# Changing a minibinder for the ArsR repressor

We start with a helical minibinder of 94 residues that has no reliably predicted way of sitting on its target. That target is the ArsR-type helix-turn-helix domain of a putative arsenical resistance operon repressor from Halobacterium salinarum.

Starting design: NPNDAWVADLGDYEKAMILFSAVAKGEEDYEAVSRLLLEESDDPDIRELARDIVEAAKSGDPKAALARIIAKYEGKFEAEFIRFLRRALDRALQ

Target: AGGPALEADVGVLSALANETRYKIIRILHIAGEELCVCEFSPLLDVSDSAISHSLSQLTEAGLVTRRKDGKWRKYQTTMRGDALLVALNGSRR

Co-folded model of the target and the binder:
Amino acid sequence: AGGPALEADVGVLSALANETRYKIIRILHIAGEELCVCEFSPLLDVSDSAISHSLSQLTEAGLVTRRKDGKWRKYQTTMRGDALLVALNGSRR
Amino acid sequence: NPNDAWVADLGDYEKAMILFSAVAKGEEDYEAVSRLLLEESDDPDIRELARDIVEAAKSGDPKAALARIIAKYEGKFEAEFIRFLRRALDRALQ
Repeated sequence: AGGPALEADVGVLSALANETRYKIIRILHIAGEELCVCEFSPLLDVSDSAISHSLSQLTEAGLVTRRKDGKWRKYQTTMRGDALLVALNGSRR
Repeated sequence: NPNDAWVADLGDYEKAMILFSAVAKGEEDYEAVSRLLLEESDDPDIRELARDIVEAAKSGDPKAALARIIAKYEGKFEAEFIRFLRRALDRALQ
């Protein structure tokens, strides 16, 4: 049996189990500041739609937060998102 | 198909950028984002922009039409947004 904690952990891991989503959260983590969708376009070889969708999935998983700033949405990592990336770096051989 | 609550939650500039970029690249899958802008944006300038981009997609030379759109809206929207549209068009022209 797993319960809600197991389901939440699987959801988080599933959100990271994608090359585009992982690249996005790493970019946000390294930036250390809020970014909009348009700032990813020159860095990634995917459509702006794919970037926006990936950011929404990371937000739903609690790894990224989204803030309305006029007509923009601005994104940054959550504390949890940062901690998971630190853990992945620290466990790397 | 963005079934897709995530598309509805995007800001107007994000939606407009997605629409503009798709048309600039010759992609055909932009209908959902265009519909959201046309039907849900409270900003008439954003709705007019969306209409113009959709018309550009149907024109004989979408990239030329998009260039005229950037010129038309310069000064009506934040300069950073116009710069992103210009960059998206420049990439599509290379």

Every structure and effect on binding here is computed, so treat each as a plausible guess rather than a measurement. Each design alters the best one so far, which we call the baseline. Changed residues always belong to the binder.

## Changes to Lys9, Trp17 and Glu84

First comes lysine in place of loop residue Asp9, tryptophan in place of Met17 in helix 1, and glutamate in place of Phe84 in helix 5. With the baseline's position uncertain, none has known contacts. The design scores below the baseline. Its own placement is also uncertain, so contacts offer no explanation.

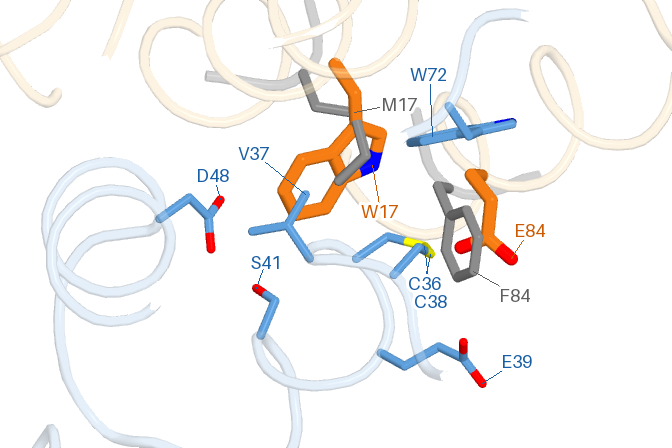
Tryptophan in place of Met17 and glutamate in place of Phe84, old side chains gray and new ones orange, with target residues including Cys38 and Trp72 in blue. Each close-up shows one of several predicted models, with close polar atoms joined by dashes; the discussion ignores those that don't recur across predictions.

## Changes to Lys9, Glu43 and Tyr81

Now take lysine in place of Asp9 and glutamate in place of Asp43, both in loops, with tyrosine in place of Phe81 in helix 5. Together they are expected to hurt, and no dependable interface emerges.

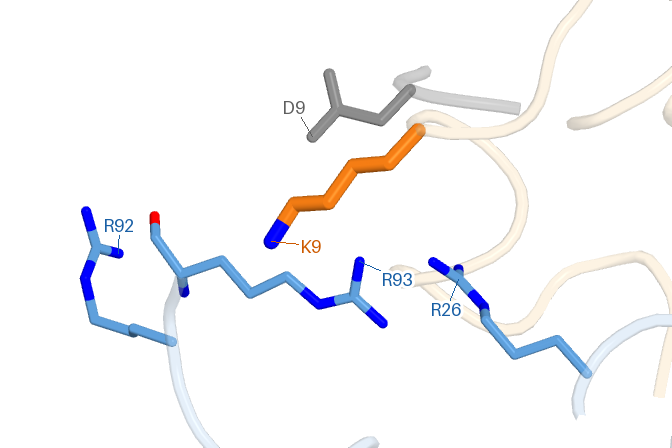
Lysine in place of Asp9, with target Arg26, Arg92 and Arg93, the old binder overlaid on the new pose.

## Changes to Val13, Val43 and Glu46

Here we have valine in place of Tyr13 in helix 1, valine in place of loop residue Asp43, and glutamate in place of Ile46 in helix 3. The combination is computed to be unfavorable, with the binder's position still unresolved.

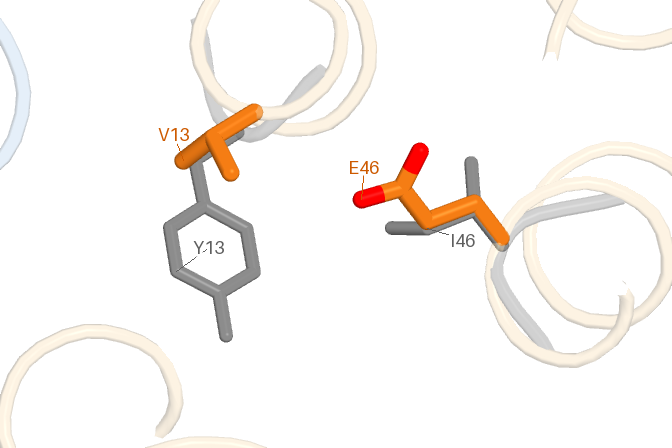
Valine in place of Tyr13 and glutamate in place of Ile46, the old binder overlaid on the new pose, with no target residue near enough to draw.

## Changes to Asn6, Asn39 and Phe73

Next is asparagine in place of loop residue Trp6, asparagine in place of Glu39 in helix 2, and phenylalanine in place of Tyr73 in helix 4. This is expected to be a weaker binder, again without trustworthy contacts to interpret.

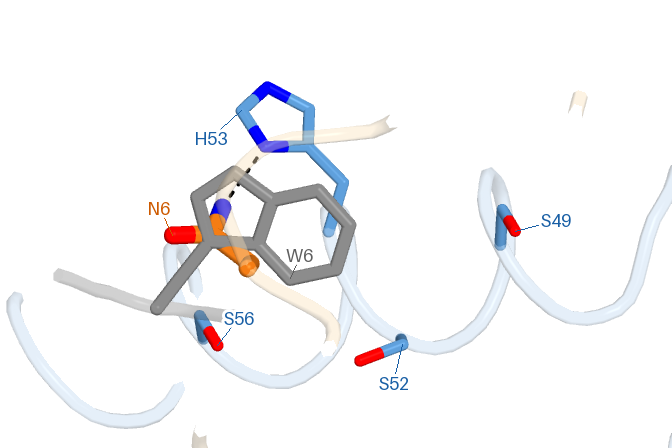
Asparagine in place of Trp6, with target Ser49, Ser52, His53 and Ser56.

## Changes to Asn10, Glu11 and Phe78

These changes all fall in loops: asparagine in place of Leu10, glutamate in place of Gly11, and phenylalanine in place of Glu78. The design scores below the baseline, and where it sits remains unclear.

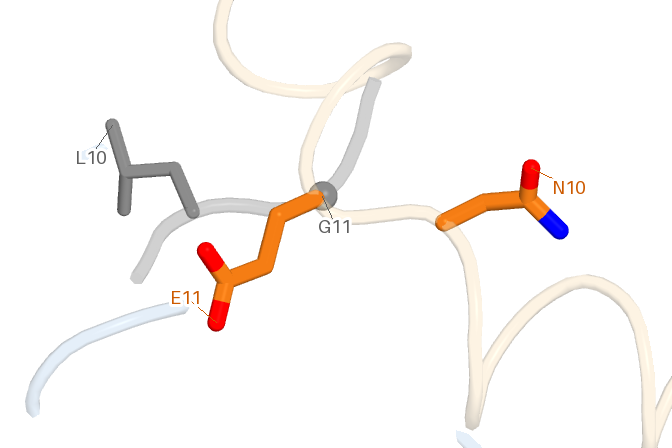
Asparagine in place of Leu10 and glutamate in place of Gly11, the old binder overlaid on the new pose, with no target residue in drawing range.

## Changes to Trp9, Gln11 and Trp14

Consider tryptophan in place of Asp9 and glutamine in place of Gly11 in the opening loop, with tryptophan in place of Glu14 in helix 1. This bulkier, less acidic set is expected to hurt. The modelled complex is too uncertain to say why.

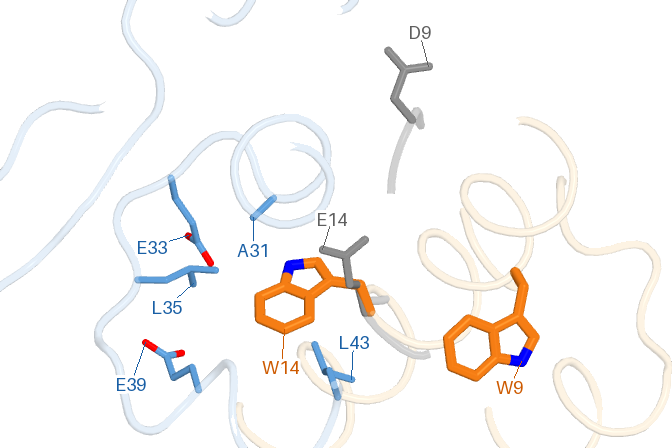
Tryptophan in place of both Glu14 and Asp9, with target Glu33, Leu35 and Glu39, the old binder overlaid on the new pose.

## Changes to Pro8, Asp14 and His84

Now we have proline in place of loop residue Ala8, aspartate in place of Glu14 in helix 1, and histidine in place of Phe84 in helix 5. This design scores far above the start and becomes the baseline.

A defined interface appears. Binder Asp14 rests against target Trp72 and hydrogen-bonds to the backbone of target Arg73, both in a strand. Binder His84 meets target Cys38, Glu39 and Trp72, while Pro8 makes no lasting contact. The shorter aspartate may hold its carboxylate at a good distance from that backbone, and proline may stiffen the loop, but we cannot divide the credit.

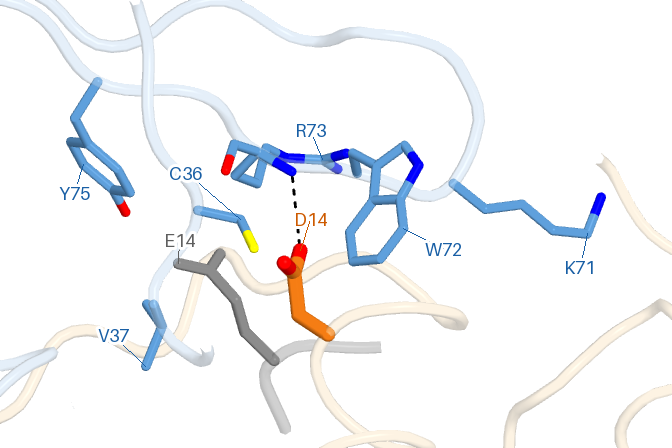
Aspartate in place of Glu14, with target residues including Val37, Trp72 and Arg73.

## Changes to Leu17 and Asp46

Take leucine in place of Met17, which touches target Cys38 and Trp72, and aspartate in place of Ile46, which lies against target Lys71. The pair is computed to be unfavorable.

Leu17 keeps the same partners, and Asp46 adds a salt bridge to target Lys71. However, binder Asp43 loses contact with that lysine, and binder Glu80 loses its hydrogen bond to target Trp72. Perhaps putting a charge at a hydrophobic helix position costs more than the bridge returns.

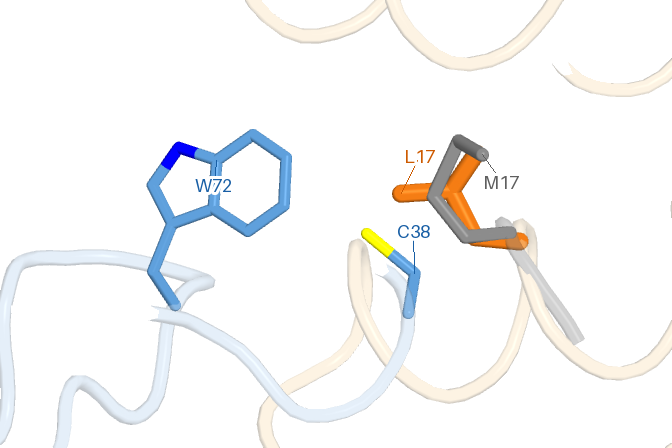
Leucine in place of Met17, with target Cys38 and Trp72.

## Changes to Phe17 and Ala62

This time it is phenylalanine in place of Met17, beside target Cys38 and Trp72, and alanine in place of Pro62, a helix 4 residue with no regular target partner. The changes are expected to help, and both carry forward.

Phe17 lies across target Cys38, Ser41 and Asp48. More of helix 1 engages: binder Ile18 reaches target Val37, while binder Ser21 and Lys25 form a hydrogen bond and a salt bridge, respectively, with target Asp48. The ring plausibly seats the helix better, though alanine may also help the fold.

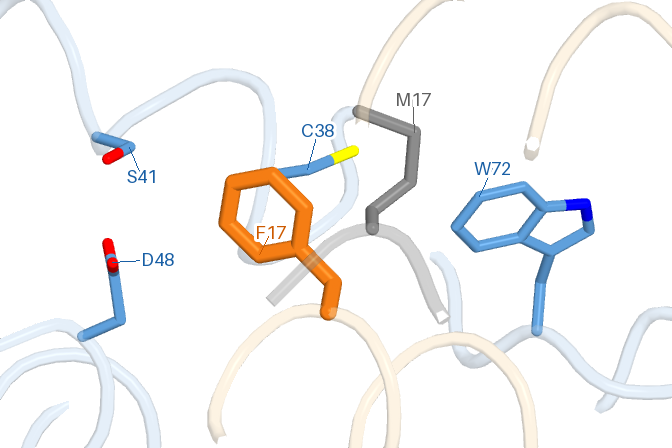
Phenylalanine in place of Met17, with target Cys38, Ser41, Asp48 and Trp72.

## Changes to Asp30, Lys35 and Ser36

Next comes aspartate in place of loop residue Tyr30, with lysine in place of Arg35 and serine in place of Leu36 in helix 2. None of the old residues consistently touches the target. The result is expected to be a stronger binder and becomes our baseline.

Asp30 hydrogen-bonds to target Ser49, and binder Asp9 gains a salt bridge with target Arg66. Lys35 and Ser36 stay out of the interface. Either new polar contact could contribute, but no change is isolated.

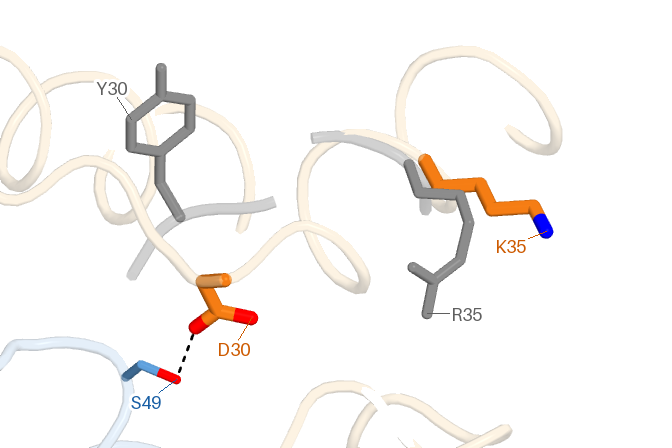
Aspartate in place of Tyr30 and lysine in place of Arg35, with target Ser49.

## Changes to Glu9, Trp12 and His17

Here is glutamate in place of Asp9, tryptophan in place of Asp12 in helix 1, and histidine in place of Phe17. Asp9 pairs with target Arg66 and Arg73, Asp12 bonds backbone to backbone with target Lys71, and Phe17 covers target Cys38, Ser41 and Asp48. The design scores far below the baseline.

Glu9 trades its bridge to target Arg73 for a backbone hydrogen bond and approaches the like charge of target Glu60. Trp12 keeps its backbone bond. His17 hydrogen-bonds to target Asp48, but binder Ile18 and Ser21 lose contacts. Repulsion and a less well seated helix are both plausible causes.

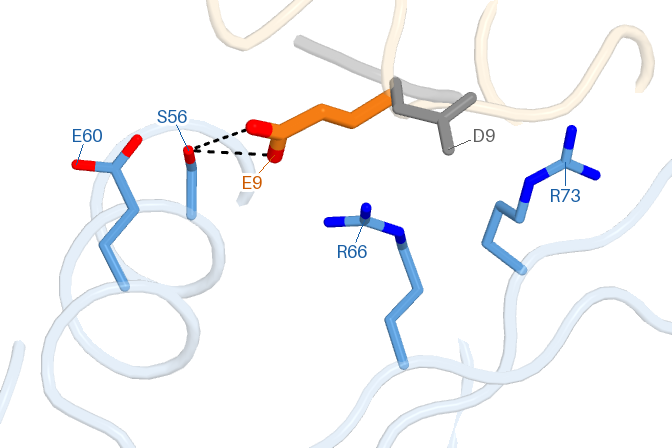
Glutamate in place of Asp9, with target Ser56, Glu60, Arg66 and Arg73.

## Changes to Asp11, Ser17 and Tyr43

Now consider aspartate in place of Gly11, serine in place of Phe17, and tyrosine in place of Asp43. Gly11 grazes target Lys71 and Arg73, Phe17 covers the patch around target Cys38, and Asp43 salt-bridges to target Lys71. This set is computed to be strongly unfavorable.

The binder can no longer be placed reliably. Losing the ring and the salt bridge could explain that, as could crowding where glycine had fitted.

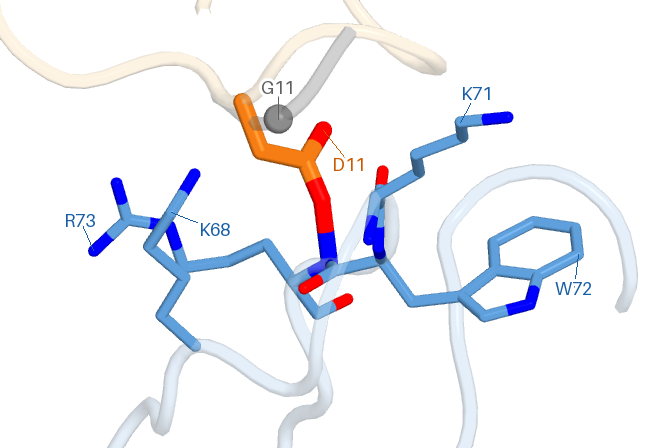
Aspartate in place of Gly11, with target Lys68, Lys71, Trp72 and Arg73.

## Changes to Gln13, Val17 and Val18

Within helix 1, we have glutamine in place of Tyr13 and valine in place of both Phe17 and Ile18. Tyr13 leans on target Lys71 and Trp72, while the other two span target Val37, Cys38, Ser41, Asp48 and Ser49. We get what is expected to be a much weaker binder.

Again the defined interface disappears. Smaller side chains probably bury too little surface, and valine is also a relatively poor helix former.

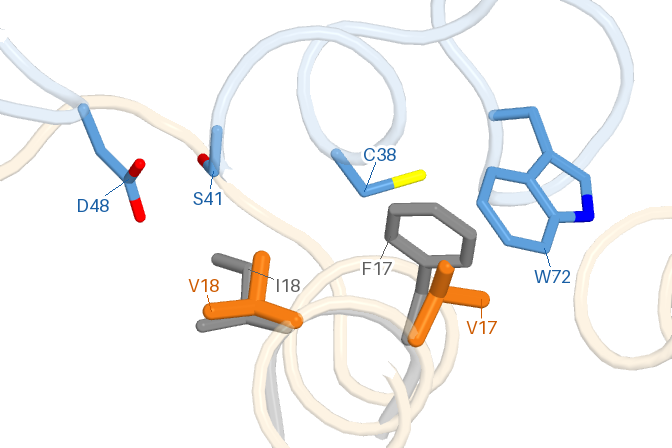
Valine in place of both Ile18 and Phe17, with target Cys38, Ser41, Asp48 and Trp72, the old binder overlaid on the new pose.

## Changes to Phe13, Val34 and Gln84

Take phenylalanine in place of Tyr13, valine in place of Ser34 in helix 2, and glutamine in place of His84. Tyr13 contacts target Lys71 and Trp72, Ser34 has no persistent target partner, and His84 touches target Cys38. These changes are expected to hurt.

Phe13 and Gln84 keep those partners, and Val34 gains none. Elsewhere, binder Asp9 loses its bridge to target Arg73, while binder Trp6 meets target Ser49 and Ser52. The contacts give no clear explanation.

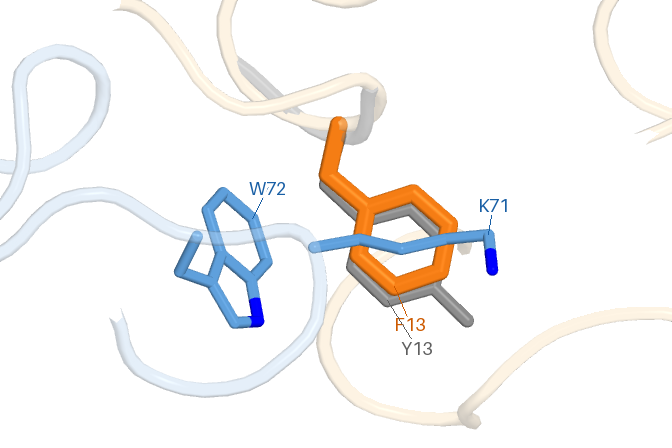
Phenylalanine in place of Tyr13, with target Lys71 and Trp72.

## Changes to Glu8, Phe13 and Tyr30

Phenylalanine in place of Tyr13 returns, now with glutamate in place of Pro8, which brushes target Ser52 and Ser56, and tyrosine in place of Asp30, which bonds to target Ser49. The design scores about level with the baseline, which stays.

Phe13 preserves the tyrosine's contacts, while Glu8 and Tyr30 make no stable ones. Binder Asp9 again loses its bridge to target Arg73. That bridge, the Tyr13 hydroxyl and the Asp30 bond therefore look dispensable, although new contacts from binder Trp6 and Asp9 to target serines may compensate.

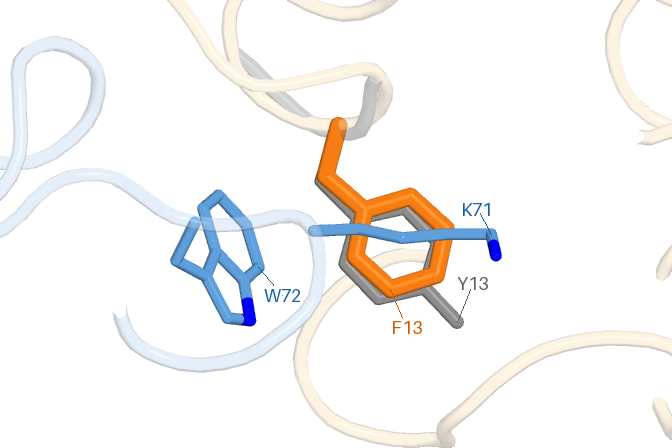
Phenylalanine in place of Tyr13, beside target Lys71 and Trp72.

## Changes to Leu8, Tyr17 and Gly78

Next is leucine in place of Pro8, tyrosine in place of Phe17, and glycine in place of Glu78. Pro8 skims the target, Phe17 covers target Cys38, Ser41 and Asp48, and Glu78 hydrogen-bonds to target Trp72. The combination is computed to be unfavorable.

Tyr17 hydrogen-bonds to target Ser41 but leaves target Asp48, and binder Arg91 loses its own bond to that serine. Neither Leu8 nor Gly78 holds a contact. The added hydroxyl may merely displace an existing partner, while glycine gives up a bond.

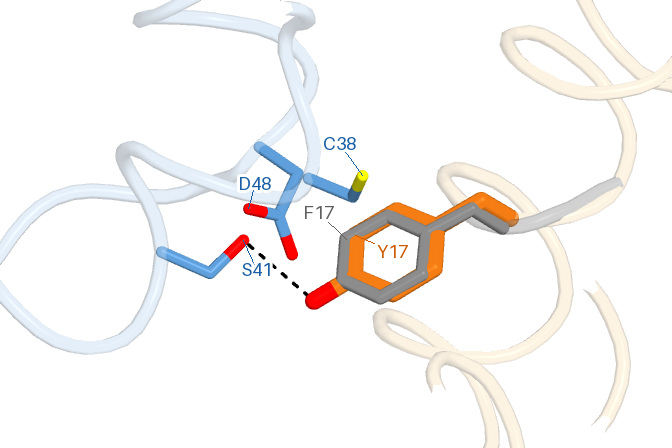
Tyrosine in place of Phe17, with target Cys38, Ser41 and Asp48.

## Changes to Glu14, Tyr30 and Phe84

Here we have glutamate in place of Asp14, tyrosine in place of Asp30, and phenylalanine in place of His84, all returns to starting residues. Asp14 sits against target Trp72 and Arg73, Asp30 bonds to target Ser49, and His84 touches target Cys38. The design scores far below the baseline.

Tyr30 loses the serine bond, yet Glu14 keeps the backbone bond, and both it and Phe84 touch more of the target. Contacts alone do not explain the drop. Since Tyr30 was tolerated earlier, suspicion falls on position 14, position 84 or both.

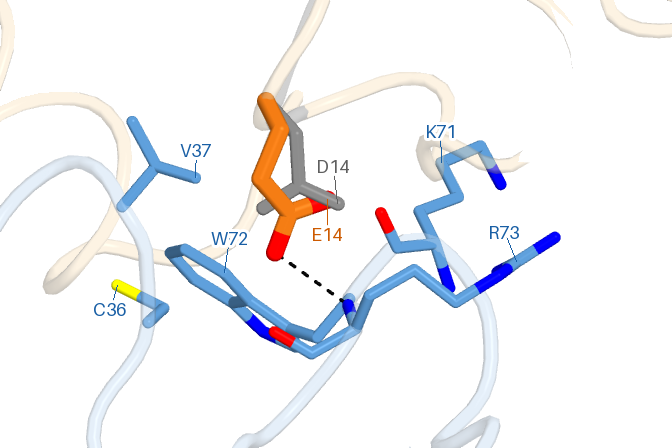
Glutamate in place of Asp14, with target residues including Val37, Trp72 and Arg73.

## The resulting design

The best design overall carries Pro8, Asp14, Phe17, Asp30, Lys35, Ser36, Ala62 and His84. It scores far above the start, with a confidently predicted interface.

Final design: NPNDAWVPDLGDYDKAFILFSAVAKGEEDDEAVSKSLLEESDDPDIRELARDIVEAAKSGDAKAALARIIAKYEGKFEAEFIRHLRRALDRALQ

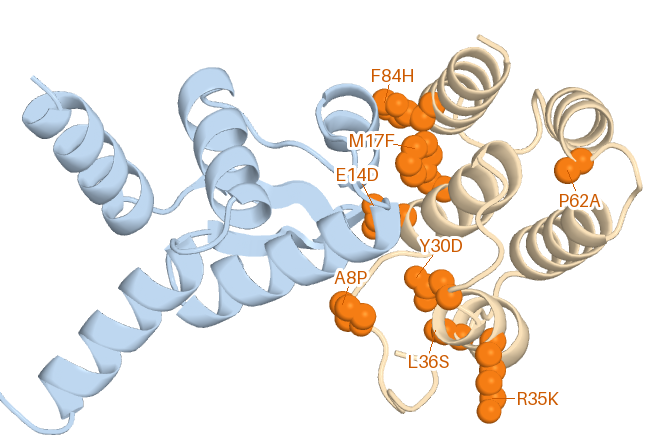
The whole final complex, target pale blue and binder pale orange, with side chains that differ from the start as orange spheres.

## What this target wants

The predictions favor an interface built around helix 1. Binder Asp12 and Tyr13 bond to the backbone of target Lys71, and position 13 appears to accept either tyrosine or phenylalanine against target Trp72. A short aspartate at 14 and histidine at 84 are favored together, though never tested separately. Phenylalanine is the preferred residue tried at 17, covering target Cys38, Ser41 and Asp48, with hydrophobic Ile18 beside it on target Val37.

Around that center, the predictions favor complementary polar groups: binder Asp9 facing target Arg66 and Arg73, binder Asp43 facing target Lys71, and binder Ser21 and Lys25 facing target Asp48. Binder Glu78, Glu80 and Phe81 help surround target Trp72, and binder Arg91 reaches target Ser41.

They argue against small or polar residues at 17, a charge at 46, shrinking the contact face of helix 1, and pairing Glu14 with Phe84, although each warning comes from combined changes. An added salt bridge or a wider spread of contacts does not by itself improve predicted binding.